# Side-chain replacements in an antibody Fv against a predicted nucleotidyltransferase

The site on this predicted nucleotidyltransferase from Actinomycetaceae posed a problem of mixed chemistry. Its largely helical surface placed aromatic and aliphatic side chains beside polar groups and charges of both signs, all of which a binder had to accommodate.

Target sequence: MPASLSCVLVGIAAEKIPSLEQLQAAEEDIRDAIKNHKGTGQFWVFGSVARGEATSSSDYDLLVEFLPGASYFNLTALEIQLSEMLGHRVDVMSSKSEGYAADHARSQAVSVDHDRSF

Starting Fv: VH: EVQLVQSGAEVKKPGASVKVSCKASGYTFTLSPIHWVRQAPGQGLEWIGGIITEFGVTKYRQKFQGRVTMTADTSTSTVYMELSSLRSEDTAVYYCARAKEQSDSSGIAIFADVWGQGTLVTVSS VL: DVQVTQSPSSLSASVGDRVTITCRSSQSVLDSDGLSSLSWYLHKPGKAPQLLIYEISNRASGVPDRFSGSGSGTDFTLTISSLQPEDFATYYCMQQRGFTLTFGQGTKVEIK

Predicted structure:
Amino acid sequence: MPASLSCVLVGIAAEKIPSLEQLQAAEEDIRDAIKNHKGTGQFWVFGSVARGEATSSSDYDLLVEFLPGASYFNLTALEIQLSEMLGHRVDVMSSKSEGYAADHARSQAVSVDHDRSF
Amino acid sequence: EVQLVQSGAEVKKPGASVKVSCKASGYTFTLSPIHWVRQAPGQGLEWIGGIITEFGVTKYRQKFQGRVTMTADTSTSTVYMELSSLRSEDTAVYYCARAKEQSDSSGIAIFADVWGQGTLVTVSS
Amino acid sequence: DVQVTQSPSSLSASVGDRVTITCRSSQSVLDSDGLSSLSWYLHKPGKAPQLLIYEISNRASGVPDRFSGSGSGTDFTLTISSLQPEDFATYYCMQQRGFTLTFGQGTKVEIK
Repeated sequence: MPASLSCVLVGIAAEKIPSLEQLQAAEEDIRDAIKNHKGTGQFWVFGSVARGEATSSSDYDLLVEFLPGASYFNLTALEIQLSEMLGHRVDVMSSKSEGYAADHARSQAVSVDHDRSF
Repeated sequence: EVQLVQSGAEVKKPGASVKVSCKASGYTFTLSPIHWVRQAPGQGLEWIGGIITEFGVTKYRQKFQGRVTMTADTSTSTVYMELSSLRSEDTAVYYCARAKEQSDSSGIAIFADVWGQGTLVTVSS
Repeated sequence: DVQVTQSPSSLSASVGDRVTITCRSSQSVLDSDGLSSLSWYLHKPGKAPQLLIYEISNRASGVPDRFSGSGSGTDFTLTISSLQPEDFATYYCMQQRGFTLTFGQGTKVEIK
């Protein structure tokens, strides 16, 4: 089902399966949401969508670059708003997080604009 | 002093709605979310949901989805919880609680450090 | 959905006793890349709940040394090393996972 941008509020028609194409179609709206939550606007995709293995039950997994002083609640609010925007669960991880899970996420991260590998 | 002061007790009929207020003071209202937790007679604490006050962003326990609405008024530093289609099993004391974030090398912890005094809601026919 | 179960549901003890309450979760705190933790609350009739322990083992401000928390993964323990008369209450563990909170069913501690 193709994406649609006809809603008065930001509304991207949900895909049945999470996809890079949906993220690319919503790129500017995603970057704006990030900036509204103390982010820089930069984000990357990891997980099943990045590997081309997503199913209808898959989440979007995003690395997001936050400004200094952002709190966990900025991250949480962003997750909720992006989930509503995209019609799938969105998990957000800070691009600056430490630990094995963060290192693994960064190793597989891809940009939607193809020039911003992590 | 951080305080959360809730509105007074309510008596409602089945099918009605109730709106409980929680006024915050002593801290910057938009920096901390507010959770709502209830305790029915003879029961334990049950999380209802919460609101990220800066943006009015909410998340509800699935069992309350569609019956609960939380809103925030930053001009009065007040959060509201409205529960609709009331049933007798909704009789409970309703608490608001401030979420606090603590981050360290192992991660981020969220916990409820300050609680309101509670609001008794009685639903009886 | 996360399930959090406390044991025992109730107990009776004397002043000076060591009391141990356990909390078990269906979802490990280690599974969420640092976005899950466990805390403990005390609740007395007619009063608001009170934070005792956050992030498994840290005592909240003003909480006496006799309260300690421990555990990891799915299994957690609250210990009261020497029970005092003011410690009769119901105790709850709560697992946070992201923005979602899940309480255990509670453990009522009665003083003999």

All structures and binding outcomes were computed from models, and none was measured. Binder residues are labelled HC (heavy chain) or LC (light chain), and all others belong to the target. Numbering runs sequentially along each chain and follows no antibody scheme. Each round compared one replacement with the current lead, initially the starting Fv.

## 1. HC I110G

For the HC I110G variant, predicted binding deteriorated sharply. HC Ile110, in CDR-H3, had packed against target Tyr72 and Phe73, whereas the glycine variant could not be placed reliably. Removing the side chain probably took away a hydrophobic support for these rings and may also have loosened the loop.

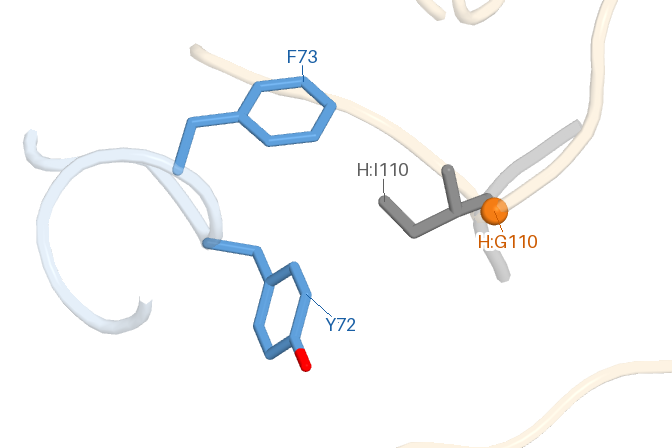
HC I110G is overlaid on the earlier design's pose, with the old residue in gray, the new one in orange, and target Tyr72 and Phe73 in blue. Throughout, dashed lines are the polar contacts of just the one model drawn; the description keeps to bonds found in a majority of the models.

## 2. HC L31V

The predicted change in binding for HC L31V was negligible. Leucine at this CDR-H1 position only grazed target Phe73, as did the shorter valine, so there was apparently little packing to lose.

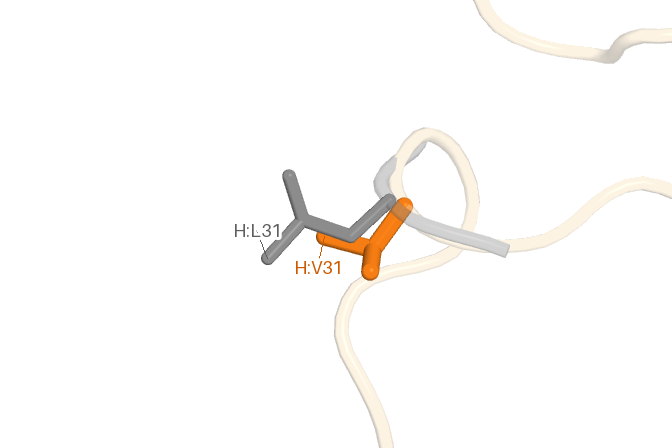
HC L31V is shown with no target residue near enough to draw.

## 3. HC F55P

HC F55P left expected binding about where it was. In CDR-H2, HC Phe55 had rested against target His37 and Ala77, and proline kept only the His37 contact. The tolerance of so different a residue suggested that the phenyl ring itself contributed little.

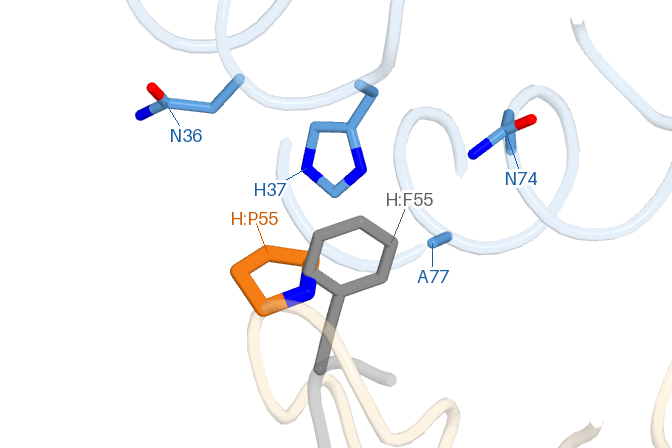
HC F55P is shown with target Asn36, His37, Asn74 and Ala77.

## 4. HC I52D

The binder with HC I52D was predicted to be far weaker than the current lead. HC Ile52, in CDR-H2, had lain against target Thr76 and Ala77, and no dependable binding geometry emerged with aspartate. Burying a carboxylate on this uncharged patch would probably cost hydration with little in return.

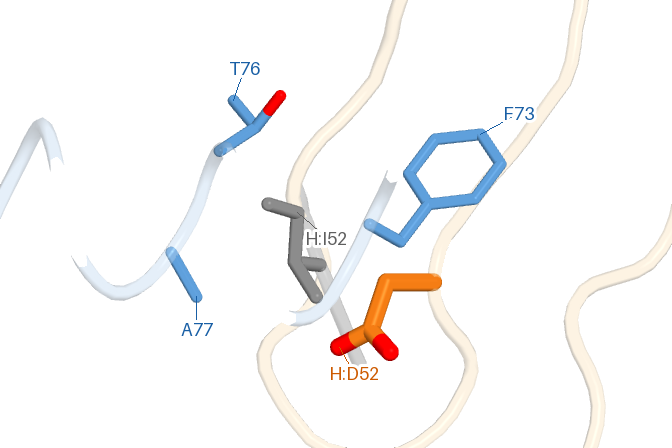
HC I52D is shown beside target Phe73, Thr76 and Ala77.

## 5. HC P33Y

For the HC P33Y variant, modelled binding declined. The compact ring of HC Pro33, in CDR-H1, had met target Phe73, but the tyrosine variant's placement was uncertain. Crowding by the larger ring or loss of proline's backbone restraint could have been responsible.

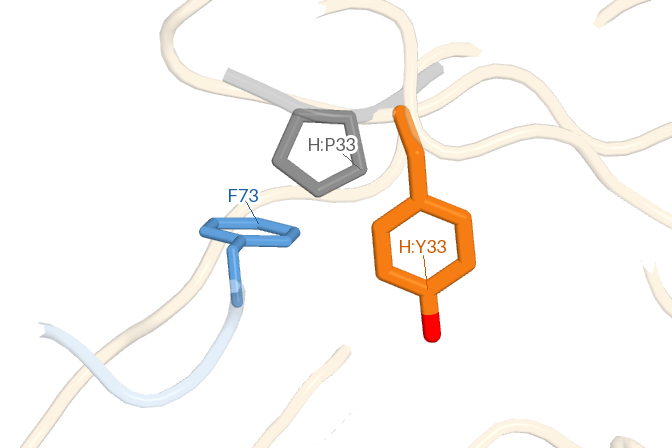
HC P33Y is shown next to target Phe73.

## 6. HC L31I

The computed effect of HC L31I on binding was close to none. Isoleucine brushed target Phe73 as lightly as leucine had, consistent with a peripheral position where branching mattered little.

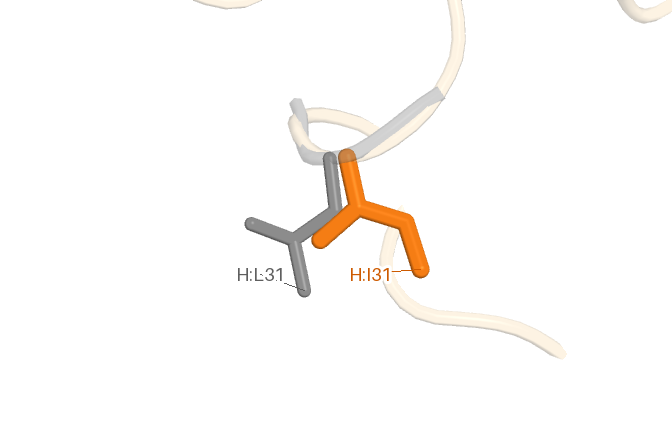
HC L31I is shown without target residues, none being close enough.

## 7. LC G98R

LC G98R greatly improved predicted binding, and the variant became the current lead. LC Gly98, in CDR-L3, had made only glancing contact with target Tyr72. Arginine formed salt bridges with target Glu79 and Asp91 and also packed against Asp91. Its long, cationic side chain reached acidic groups that glycine could not, and this pairing apparently outweighed any repulsion from nearby target Arg89.

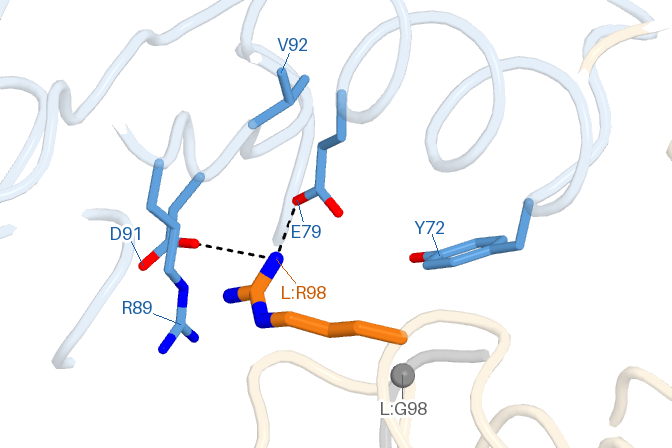
LC G98R is shown with target Tyr72, Glu79, Arg89, Asp91 and Val92.

## 8. HC E101F

The binder carrying HC E101F was computed to be much weaker than the current lead. HC Glu101, in CDR-H3, had contacted target Ser71, Tyr72 and Phe73 and hydrogen-bonded to the Tyr72 backbone. Phenylalanine retained only the aromatic contacts, while HC Ala99 and LC Phe99 both lost their packing on Phe73. The hydrogen bond, which a phenyl ring cannot supply, may have held the surrounding interface in register.

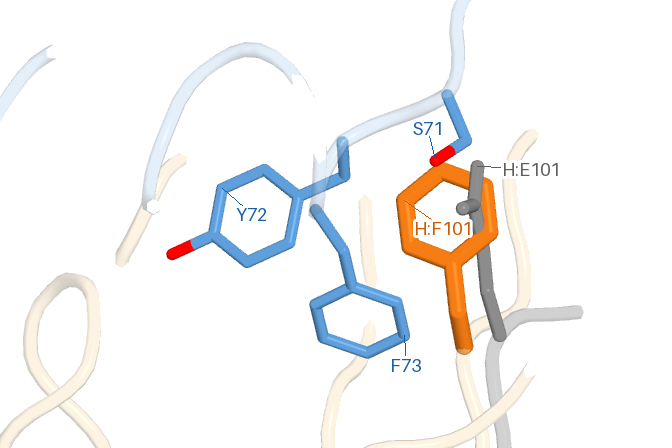
HC E101F is shown against target Ser71, Tyr72 and Phe73.

## 9. LC R98F

For the LC R98F variant, predicted binding weakened. Phenylalanine lay against target Arg89 and Asp91 but gave up arginine's salt bridges to Glu79 and Asp91. Neighbouring LC Phe99 also exchanged its contact with target Phe73 for one with Ile80. Bulk alone therefore seemed unable to substitute for positive charge here.

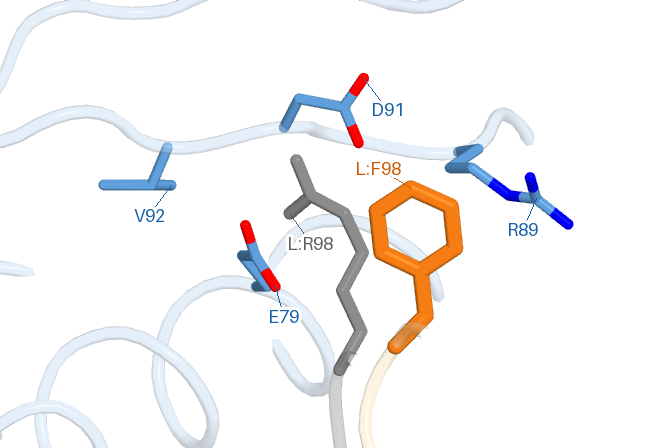
LC R98F is shown with target Glu79, Arg89, Asp91 and Val92.

## 10. HC V57P

The expected change in binding for HC V57P was minimal. HC Val57, in CDR-H2, had touched target Ala77, Ile80 and Gln81. Proline kept Ala77 and Ile80 but not Gln81, and HC Lys59 lost its contact with Ile80. A small nonpolar residue appeared sufficient at this position.

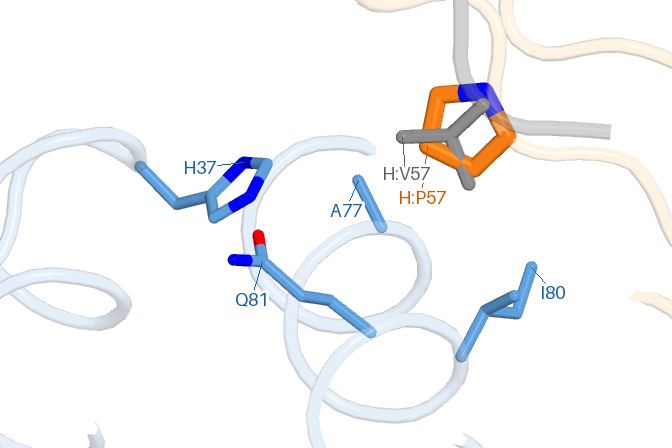
HC V57P is shown near target His37, Ala77, Ile80 and Gln81.

## 11. HC K59W

HC K59W severely impaired modelled binding. Both lysine and tryptophan at this CDR-H2 position packed against target Ile80, and the contact changes lay in the light chain. LC Arg98 lost its salt bridge and packing with target Asp91, while LC Arg97 no longer sat near target Arg89. The bulky indole may have shifted CDR-L3, at a cost exceeding any relief of charge repulsion.

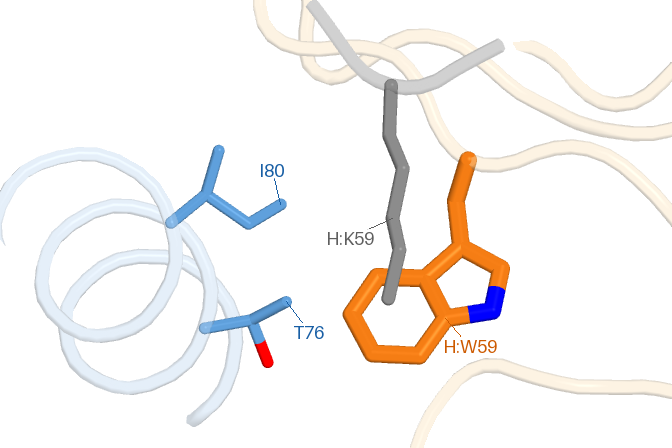
HC K59W is shown beside target Thr76 and Ile80.

## 12. LC F99Y

With LC F99Y, the binder was predicted to be far weaker than the current lead. Tyrosine preserved this CDR-L3 residue's packing on target Phe73 and Thr76, and a backbone hydrogen bond to Tyr72 appeared. Elsewhere, HC Lys59 lost contact with Ile80, HC Ala99 lost contact with Phe73, and LC Arg97 moved away from Arg89. The added hydroxyl may have been poorly accommodated, but the contacts did not clearly explain so large a loss.

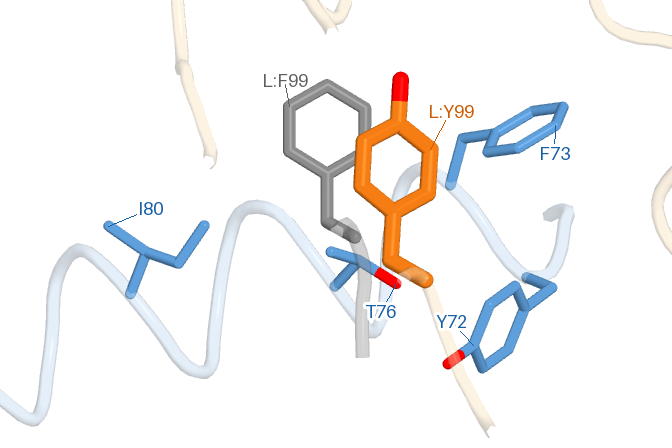
LC F99Y is shown with target Tyr72, Phe73, Thr76 and Ile80.

## 13. HC L31W

For the HC L31W variant, predicted binding persisted essentially unchanged. Even tryptophan only skimmed target Phe73, as leucine had. Together with the valine and isoleucine results, this suggested that the position lay too far out for hydrophobic bulk to help.

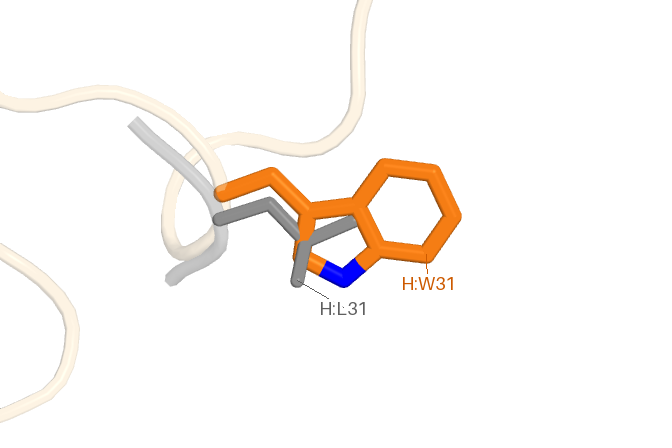
HC L31W is shown with no target residue within drawing range.

## 14. HC F55Y

The predicted change for HC F55Y was an increase in binding, and the replacement joined LC G98R in the current lead. In the preceding lead, HC Phe55 had packed only on target His37. Tyrosine contacted both His37 and Ala77 and hydrogen-bonded to target Asn74, as neighbouring HC Glu54 now did too. Since proline had been neutral here, the gain probably came from these polar interactions more than from ring packing.

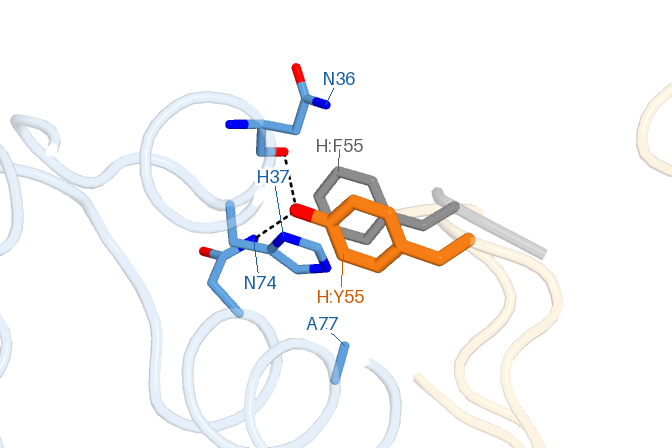
HC F55Y is shown with target Asn36, His37, Asn74 and Ala77.

## 15. HC K100V

HC K100V did not appreciably move computed binding. Lysine and valine at this CDR-H3 position each made only marginal contact with target Phe73, so neither the charge nor the length of lysine seemed important to the interface.

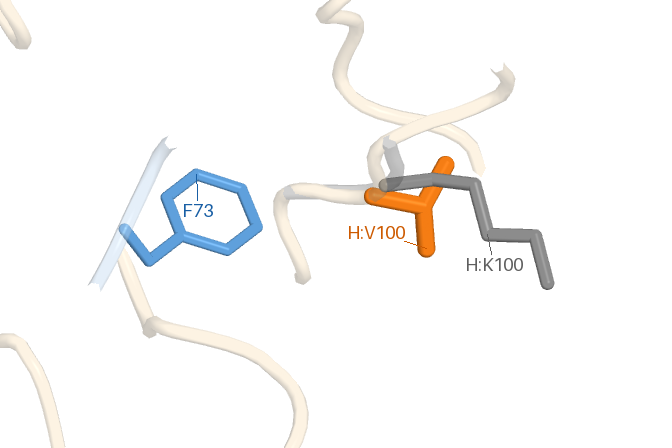
HC K100V is shown near target Phe73.

## 16. LC L35I

The binder with LC L35I was comparable to the current lead in predicted affinity. Isoleucine took over the packing of LC Leu35, in CDR-L1, against target Tyr72. That ring apparently accepted either aliphatic isomer.

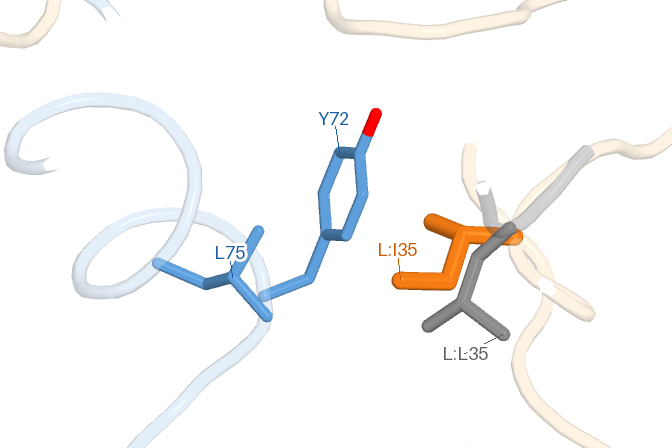
LC L35I is shown beside target Tyr72 and Leu75.

## 17. HC I108L

For the HC I108L variant, expected binding stayed about the same. HC Ile108, in CDR-H3, had touched target Tyr72 in the starting Fv but made no consistent contact in the current lead. Leucine packed against Tyr72 without evident benefit, perhaps because other binder residues already covered the ring.

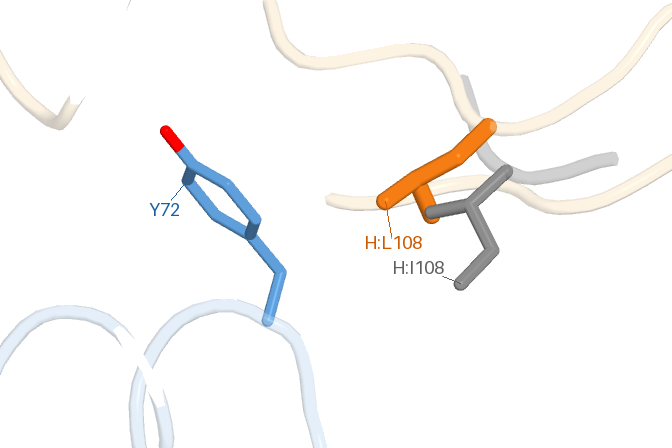
HC I108L is shown next to target Tyr72.

## The final design and what the predictions favored

The best design in the series carried HC F55Y + LC G98R. It was predicted to bind far better than the starting Fv, and its interface was modelled with confidence.

Final Fv: VH: EVQLVQSGAEVKKPGASVKVSCKASGYTFTLSPIHWVRQAPGQGLEWIGGIITEYGVTKYRQKFQGRVTMTADTSTSTVYMELSSLRSEDTAVYYCARAKEQSDSSGIAIFADVWGQGTLVTVSS VL: DVQVTQSPSSLSASVGDRVTITCRSSQSVLDSDGLSSLSWYLHKPGKAPQLLIYEISNRASGVPDRFSGSGSGTDFTLTISSLQPEDFATYYCMQQRRFTLTFGQGTKVEIK

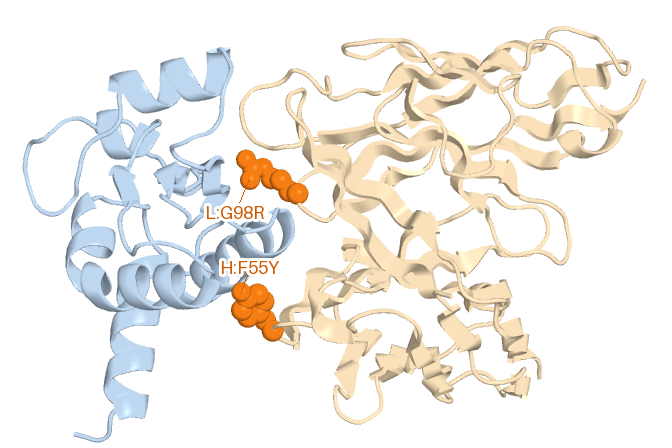
The whole final complex is shown with the target in pale blue, the binder in pale orange, and the side chains of HC F55Y + LC G98R as orange spheres.

The predictions favored close nonpolar packing around target Tyr72 and Phe73, supplied by HC Pro33, HC Ala99, HC Ile110, LC Leu35 and LC Phe99, with HC Ile52 extending it over Thr76 and Ala77. Around this core they favored specific polar partners: HC Glu101 for the Tyr72 backbone, HC Tyr55 with HC Glu54 for Asn74, and the long, positively charged LC Arg98 for Glu79 and Asp91.

They disfavored stripping the side chain from HC Ile110, placing an acid at HC position 52, and trading HC Glu101 or LC Arg98 for phenylalanine. Large aromatics in place of HC Pro33 or HC Lys59 also lowered predicted binding. HC positions 31, 57, 100 and 108 and LC position 35 tolerated the nonpolar replacements tried but offered no gain. An added hydroxyl was favored at HC position 55, where target Asn74 offered a partner, and disfavored at LC position 99, where the predictions preferred a plain phenyl ring against Phe73 and Thr76.